Engineer: The target is a DUF982 domain-containing protein from an unclassified Mesorhizobium, possibly just one domain of it: MPITVVLNGETEEIGRVADAMDFLQRWPVDRRGPLYRTALKACGAAIAAQMSEEEAIAAFAGFARLTRVVVANDAFGVPANPEQFHKPLEK

The starting antibody Fv is: VH: EVQLVESGGGLVQPGGSLRLSCAASGFTFSSYDMNWVRQAPGKGLEWVGFIDTEAFGSTTEYSTSVKGRFTISRDNSKNTLYLQMNSLRAEDTAVYYCARATPYQYFDFWGQGTLVTVSS VL: DIQMTQSPSSLSASVGDRVTITCRASSSVNVNHWYQQKPGKAPKLLIYDISTLQSGVPSRFSGSGSGTDYTLTISSLQPEDFATYYCQQSYLWPLTFGQGTKLEIK

The two are predicted to dock like this:
Amino acid sequence: MPITVVLNGETEEIGRVADAMDFLQRWPVDRRGPLYRTALKACGAAIAAQMSEEEAIAAFAGFARLTRVVVANDAFGVPANPEQFHKPLEK
Amino acid sequence: EVQLVESGGGLVQPGGSLRLSCAASGFTFSSYDMNWVRQAPGKGLEWVGFIDTEAFGSTTEYSTSVKGRFTISRDNSKNTLYLQMNSLRAEDTAVYYCARATPYQYFDFWGQGTLVTVSS
Amino acid sequence: DIQMTQSPSSLSASVGDRVTITCRASSSVNVNHWYQQKPGKAPKLLIYDISTLQSGVPSRFSGSGSGTDYTLTISSLQPEDFATYYCQQSYLWPLTFGQGTKLEIK
């Protein structure tokens, strides 16, 4: 099940492990805590065929929800309070 | 069925060293991040550090209060977590708990703890 | 480091009371967990991920919060709830606990 996320005001669809890895590679270094590392580990495990892609995307979804980048009720063009679901990440 | 049993605590002089062990059973030890948490007598909980799984290089993180003096290691073939404590100080006096972390770094199982007393 | 400050530090209450314990983070966290510790015992996980009850935890316990402010509520205090309660953040390393709230039964 794809997940819609927002980073720096841009929405993205995360449906595959490759999408999740690309998102994680852009995550700010100073905000790479336990949630980030868990998502990275799950995606790496799926790439190595040690975990299913579905399980890895579920782990990424946990990271995305808990870091507040998930767009919970996104109807196209009408985001559900985007300031509450993401804050611009400092570069 | 999950069990964590700490051992190796005791009385030690300041500047001394001590090695704690935590024997794990009832789960796949090699698949979990493992943590040490301590509690000085009559005080609150303090995270000491963690060690990652071998698949992710067994990397470690430490609290600033122990960094450079304590070393966390694991032996997956023995289902055992270790804490090597060097240059011990009076403020290291505490009960030391072994704790299993979930992927989101909360601790769903704890051992009973082992007491370390650092006193002249 | 993210500091977690609990309030109150200690509390006396009667069986049947509604009890609320708060935990404030020094900067915004998005994950908060709660532990119960009885004298002479190891801590026990009560609530993880802000509001999810650990298996076997009675439904009188609940958690809520966001940003910097988190609460643990016991809806009807029971004699076995006499304990010290700790909050914990896992947003950034180092992982940190609140200083604890000691709950005493009158």

How does it sit?

Analyst: All structures and outcomes here are computed, with no affinity measured. Numbering is sequential along each chain; H: and L: mark the antibody's heavy and light chains, and unprefixed residues are the target's.

H:Asp33 and H:Asp52 form salt bridges with Lys41, and H:Asp52 also pairs with Arg37. H:Tyr104 rests on Leu35 and Thr38, L:Trp93 covers Gly33, Pro34 and Arg37, and L:Asn30 and L:Val31 meet Leu66.

Engineer: Would H:Phe50Asn + L:Val31Phe leave binding unaffected?

Analyst: No, predicted binding rises, and both replacements carry forward. H:Phe50 had no steady contact, whereas asparagine hydrogen-bonds to Arg37, which also gains H:Asp33 as a partner but loses H:Thr59. The larger L:Phe31 spans Leu35 and Leu66, where valine reached only Leu66. Either could contribute.

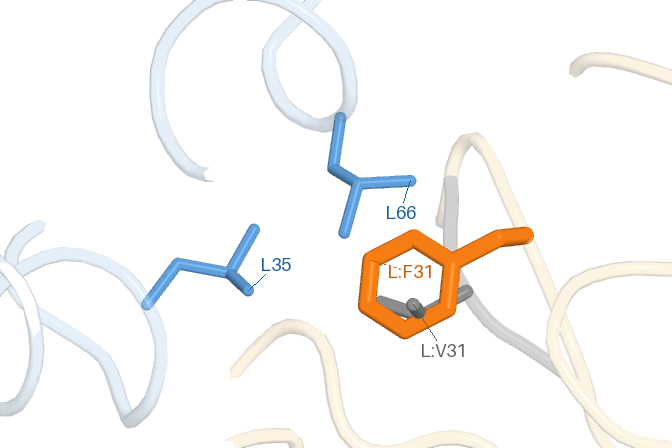
L:Val31Phe beside Leu35 and Leu66, with the old side chain gray, the new one orange and target residues blue. In every panel, a dashed line is a polar contact in that particular model; the description keeps to bonds found in a majority of the models.

Engineer: What is the expected effect of L:Leu92Arg + L:Trp93Leu?

Analyst: Binding is expected to diminish sharply. L:Leu92 lay against Arg31, and L:Trp93 covered Gly33, Pro34 and Arg37. The variant cannot be placed reliably, so charge repulsion and loss of the broad ring are only possible explanations.

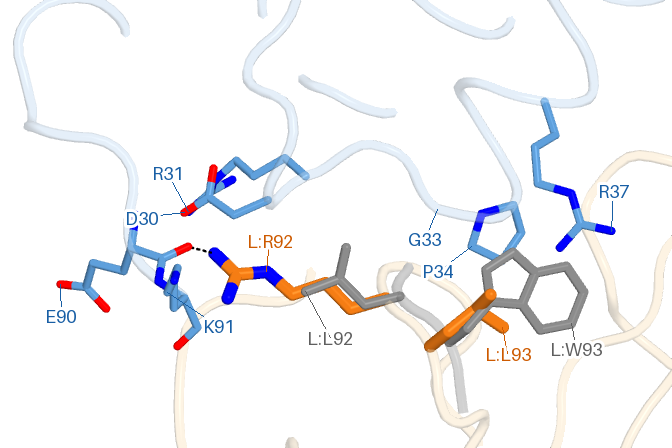
L:Leu92Arg + L:Trp93Leu near Arg31, Gly33, Pro34 and Arg37.

Engineer: After L:Asn30Trp + L:Leu92Glu, how well does it bind?

Analyst: Probably far less well, again with no dependable pose. L:Asn30 hydrogen-bonded to the Leu66 backbone, which bulky tryptophan may be unable to do. Glutamate might seem suited to Arg31, but it replaces a nonpolar contact.

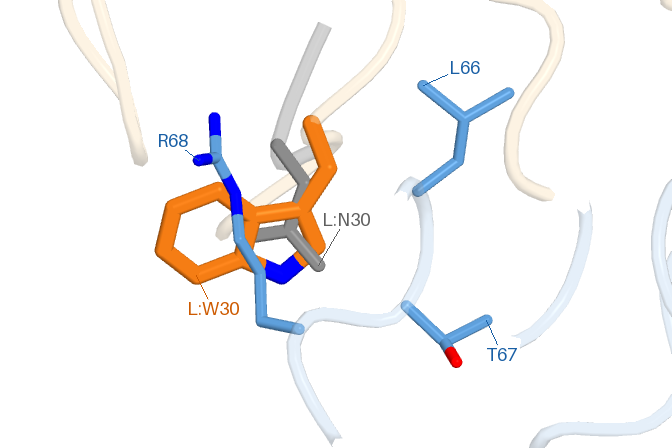
L:Asn30Trp, overlaid on the earlier pose, near Leu66, Thr67 and Arg68.

Engineer: Up, down or flat after H:Asp108Ile + L:Ile50Thr?

Analyst: Up, in the prediction, making this the best design so far. Neither new residue touches the target steadily; previously, only L:Ile50 grazed Arg68. H:Tyr104 gains packing on Thr38 and Phe85, while L:Asn30 loses a backbone hydrogen bond to Arg68. The benefit may be indirect.

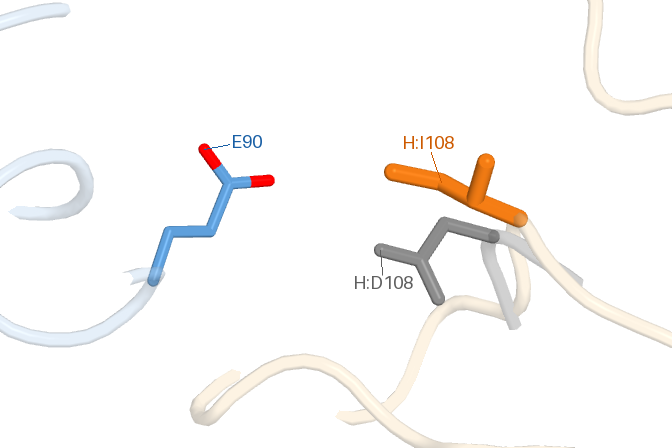
H:Asp108Ile near Glu90, with the old binder overlaid on the new pose.

Engineer: Predict the consequence of L:Phe31Leu + L:Tyr91Asp for target engagement.

Analyst: Probably little change, so neither is kept. Leucine holds Leu35 but loses Leu66. Aspartate trades the tyrosine's packing on Leu35 and Thr67 for a salt bridge with Arg31, which may offset the losses.

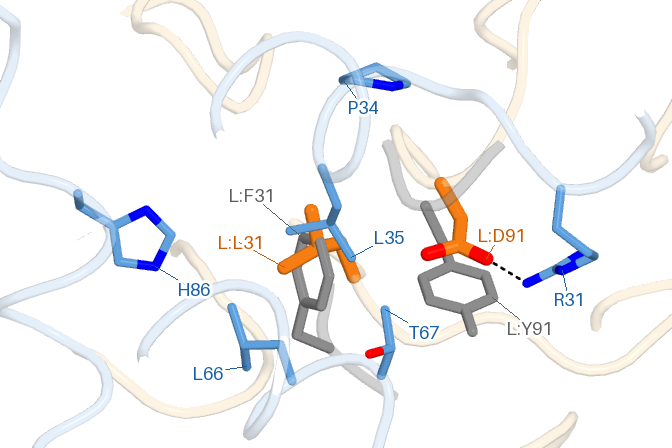
L:Phe31Leu + L:Tyr91Asp among Arg31, Leu35, Leu66 and Thr67.

Engineer: Is it true that L:Asp49Asn + L:Ser90Asp leaves binding unaffected?

Analyst: No, predicted binding drops steeply. L:Asp49 only brushed Leu66, Pro82 and His86, and asparagine brushes just Leu66. L:90 skims Pro34 either way. L:Tyr91 loses Leu35, but these contacts hardly explain so large a fall.

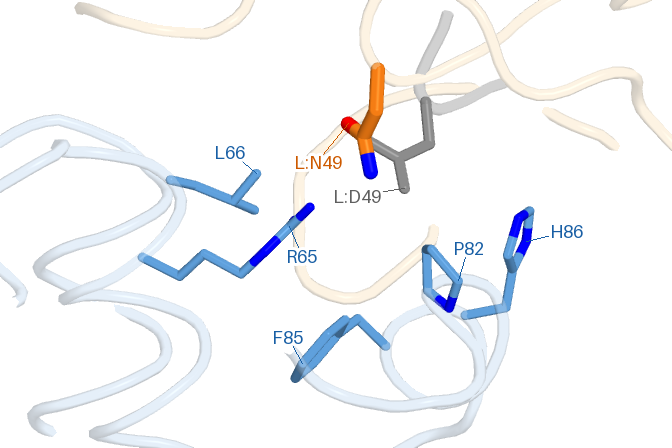
L:Asp49Asn near Arg65, Leu66, Pro82 and His86.

Engineer: Briefly, what should H:Phe56Pro + L:Leu92Phe do?

Analyst: It is expected to have essentially no effect and is not adopted. Proline gives up the ring's packing on Lys41, while L:Phe92 leaves Arg31 and grazes Asp30 and Pro34. A new hydrogen bond from H:Thr53 to Lys41 may compensate.

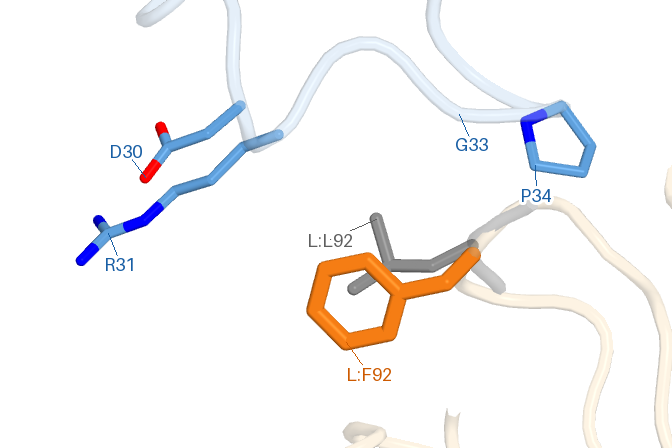
L:Leu92Phe near Asp30, Arg31 and Pro34.

Engineer: How well does it bind after H:Asn50Phe + L:Phe31Val?

Analyst: Probably less well. With these starting residues restored, H:Phe50 leans on Arg37 without the hydrogen bond, and L:Val31 misses Leu35 and scarcely reaches Leu66. That supports the earlier pair without separating its members.

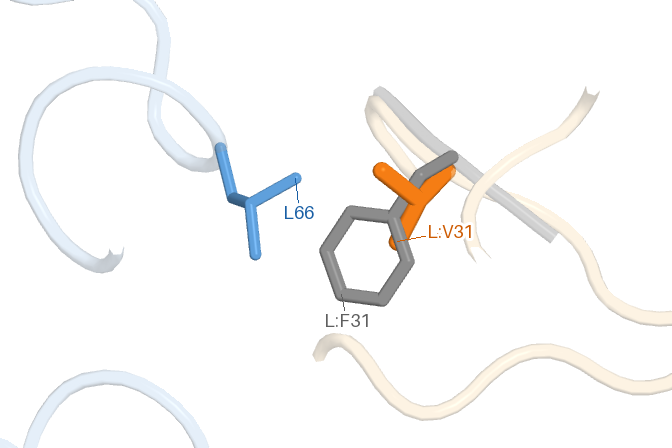
L:Phe31Val beside Leu66, with the old binder overlaid on the new pose.

Engineer: And H:Asn50Phe + L:Phe31Ile: up, down or flat?

Analyst: Predicted down. Isoleucine also misses Leu35 and only grazes Leu66. Arg37 loses its hydrogen bond with H:Asn50 and salt bridge with H:Asp33, though it regains H:Thr59. The polar network around Arg37 seems to suit asparagine better.

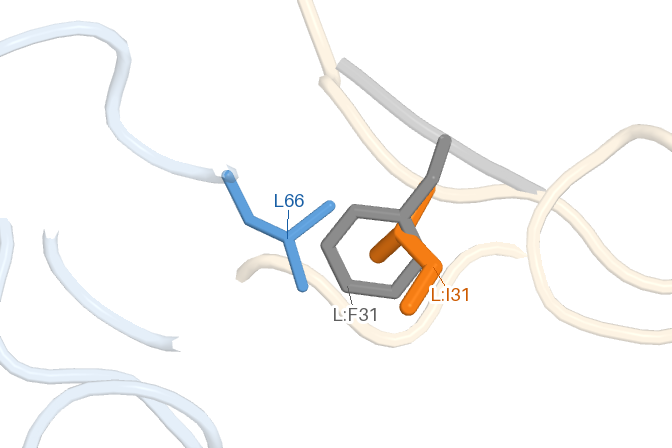
L:Phe31Ile beside Leu66, with the old binder overlaid on the new pose.

Engineer: Predict engagement after H:Thr53Glu + L:Leu92Gln.

Analyst: Probably much weaker. Glutamate forms a salt bridge with Lys41, which threonine hardly reached, but glutamine abandons Arg31 and H:Asp33 loses Arg37. Every polar replacement at L:92 has accompanied a large predicted loss, while phenylalanine has not. That suggests a nonpolar preference, though none was tested alone.

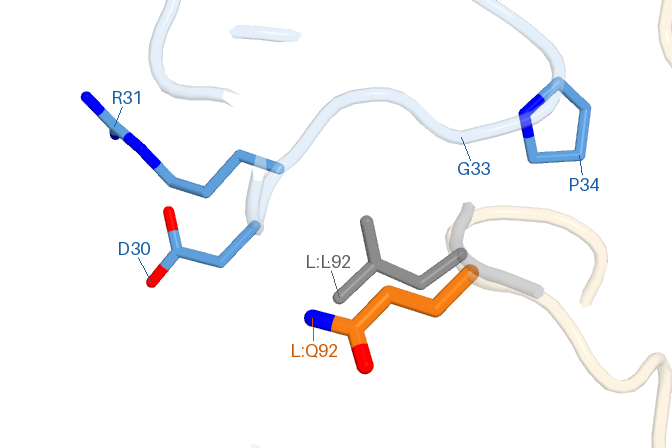
L:Leu92Gln near Asp30, Arg31 and Pro34.

Engineer: Would binding be unaffected by H:Tyr104Asp + L:Trp93Phe?

Analyst: No, modelled binding falls greatly, and the pose shifts. H:Tyr104 packed against Leu35, Thr38, Phe85 and His86 and hydrogen-bonded to the Phe85 backbone. Small, charged aspartate merely skims Leu35 and Leu66. L:Phe93 keeps the tryptophan's partners, so losing tyrosine is the likelier cause.

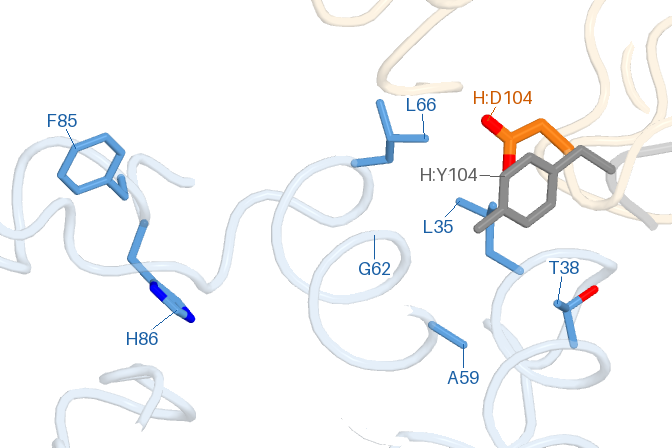
H:Tyr104Asp among Leu35, Thr38, Leu66, Phe85 and His86.

Engineer: What is the expected effect of H:Asp52Tyr + H:Thr59Arg?

Analyst: Binding is expected to diminish greatly. Tyrosine still contacts Arg37 but forfeits the salt bridges to it and Lys41. Arginine puts positive charge beside Arg37, which threonine only brushed. Both plausibly suit this basic patch poorly, and a new salt bridge between H:Arg100 and Glu90 does not rescue the variant.

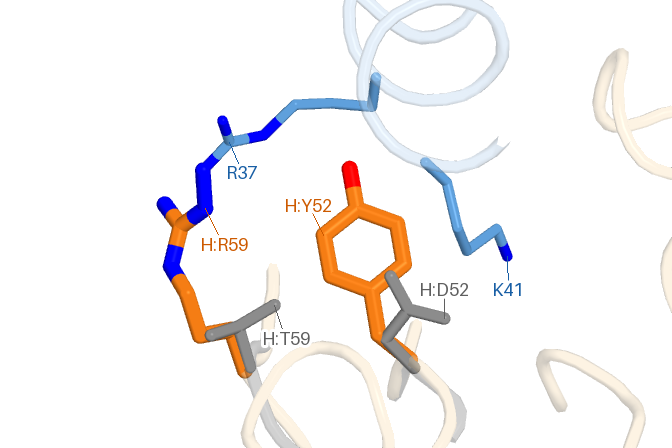
H:Asp52Tyr + H:Thr59Arg beside Arg37 and Lys41.

Engineer: After H:Tyr104Trp + H:Gln105Ile, how well does it bind?

Analyst: Probably less well. Tryptophan adds Gly62 and Leu66 but loses His86 and the hydrogen bond to Phe85. Isoleucine rests on Pro34 as glutamine did. Arg37 gains H:Glu61 but loses H:Asp33 and H:Asn50, so the bigger ring may disturb the wider fit.

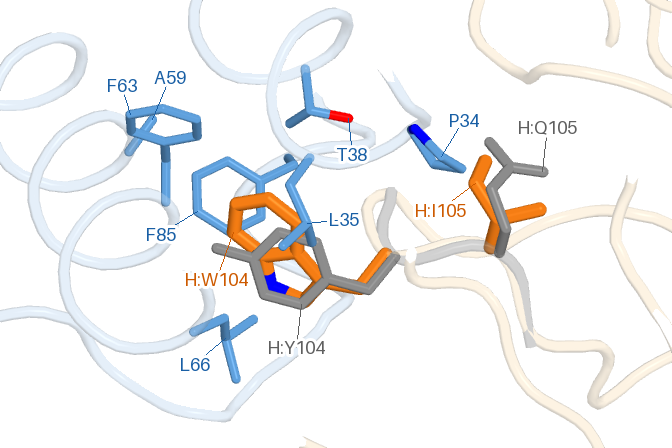
H:Tyr104Trp + H:Gln105Ile near Pro34, Leu35, Thr38 and Phe85, with the old binder overlaid on the new pose.

Engineer: Up, down or flat after H:Phe56Gln + L:Leu95Gln?

Analyst: Down, as modelled. H:Gln56 still lies against Lys41, while L:95 loses its faint contact with Pro34. The pose moves, separating H:Asp33 from Lys41 and H:Tyr104 from Phe85. Since the variant with H:Pro56 held level, losing the ring is an insufficient explanation.

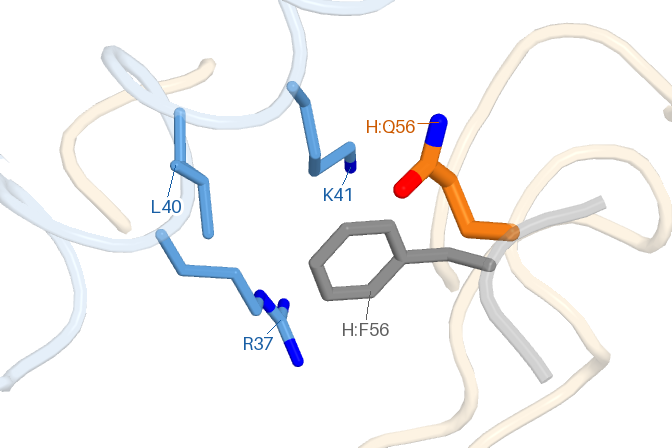
H:Phe56Gln near Arg37, Leu40 and Lys41.

Engineer: Predict the consequence of H:Tyr106Ile + L:Thr52Glu.

Analyst: Probably stronger engagement, and both are kept. H:Tyr106 only grazed His86, L:Thr52 had no steady contact, and neither new residue has one. H:Asp33 even loses its salt bridge with Lys41, so the contacts leave this gain unexplained.

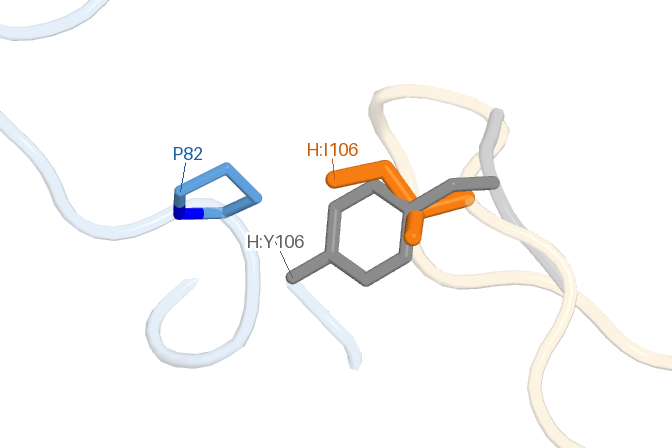
H:Tyr106Ile near Pro82, with the old binder overlaid on the new pose.

Engineer: Which design is best overall?

Analyst: That last variant, which has a confidently modelled interface and is predicted to bind far better than the start. It carries H:Phe50Asn + H:Tyr106Ile + H:Asp108Ile + L:Val31Phe + L:Ile50Thr + L:Thr52Glu: VH: EVQLVESGGGLVQPGGSLRLSCAASGFTFSSYDMNWVRQAPGKGLEWVGNIDTEAFGSTTEYSTSVKGRFTISRDNSKNTLYLQMNSLRAEDTAVYYCARATPYQIFIFWGQGTLVTVSS VL: DIQMTQSPSSLSASVGDRVTITCRASSSVNFNHWYQQKPGKAPKLLIYDTSELQSGVPSRFSGSGSGTDYTLTISSLQPEDFATYYCQQSYLWPLTFGQGTKLEIK

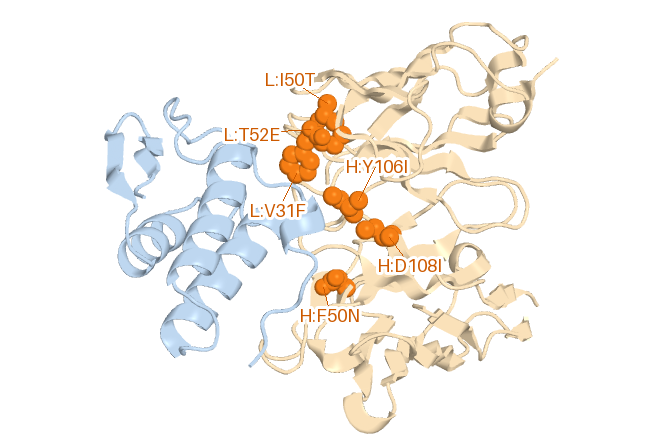
The final complex, with the target pale blue, the binder pale orange and side chains differing from the start as orange spheres.

Engineer: What does this target want from a binder?

Analyst: The predictions favor acidic and polar partners for Arg37 and Lys41: aspartate at H:33 and H:52, and asparagine at H:50. For the surface around Leu35, Leu66 and Phe85, they favor tyrosine at H:104 and phenylalanine at L:31. The best design also keeps L:Asn30 bonded to the Leu66 backbone, nonpolar L:92 against Arg31, and aromatic L:93 over Pro34.

They disfavor positive charge beside Arg37, polar residues at L:92, and aspartate or tryptophan at H:104. An added salt bridge does not guarantee a gain, and positions without direct contact can matter. Because replacements came in pairs, each single-position preference remains an inference.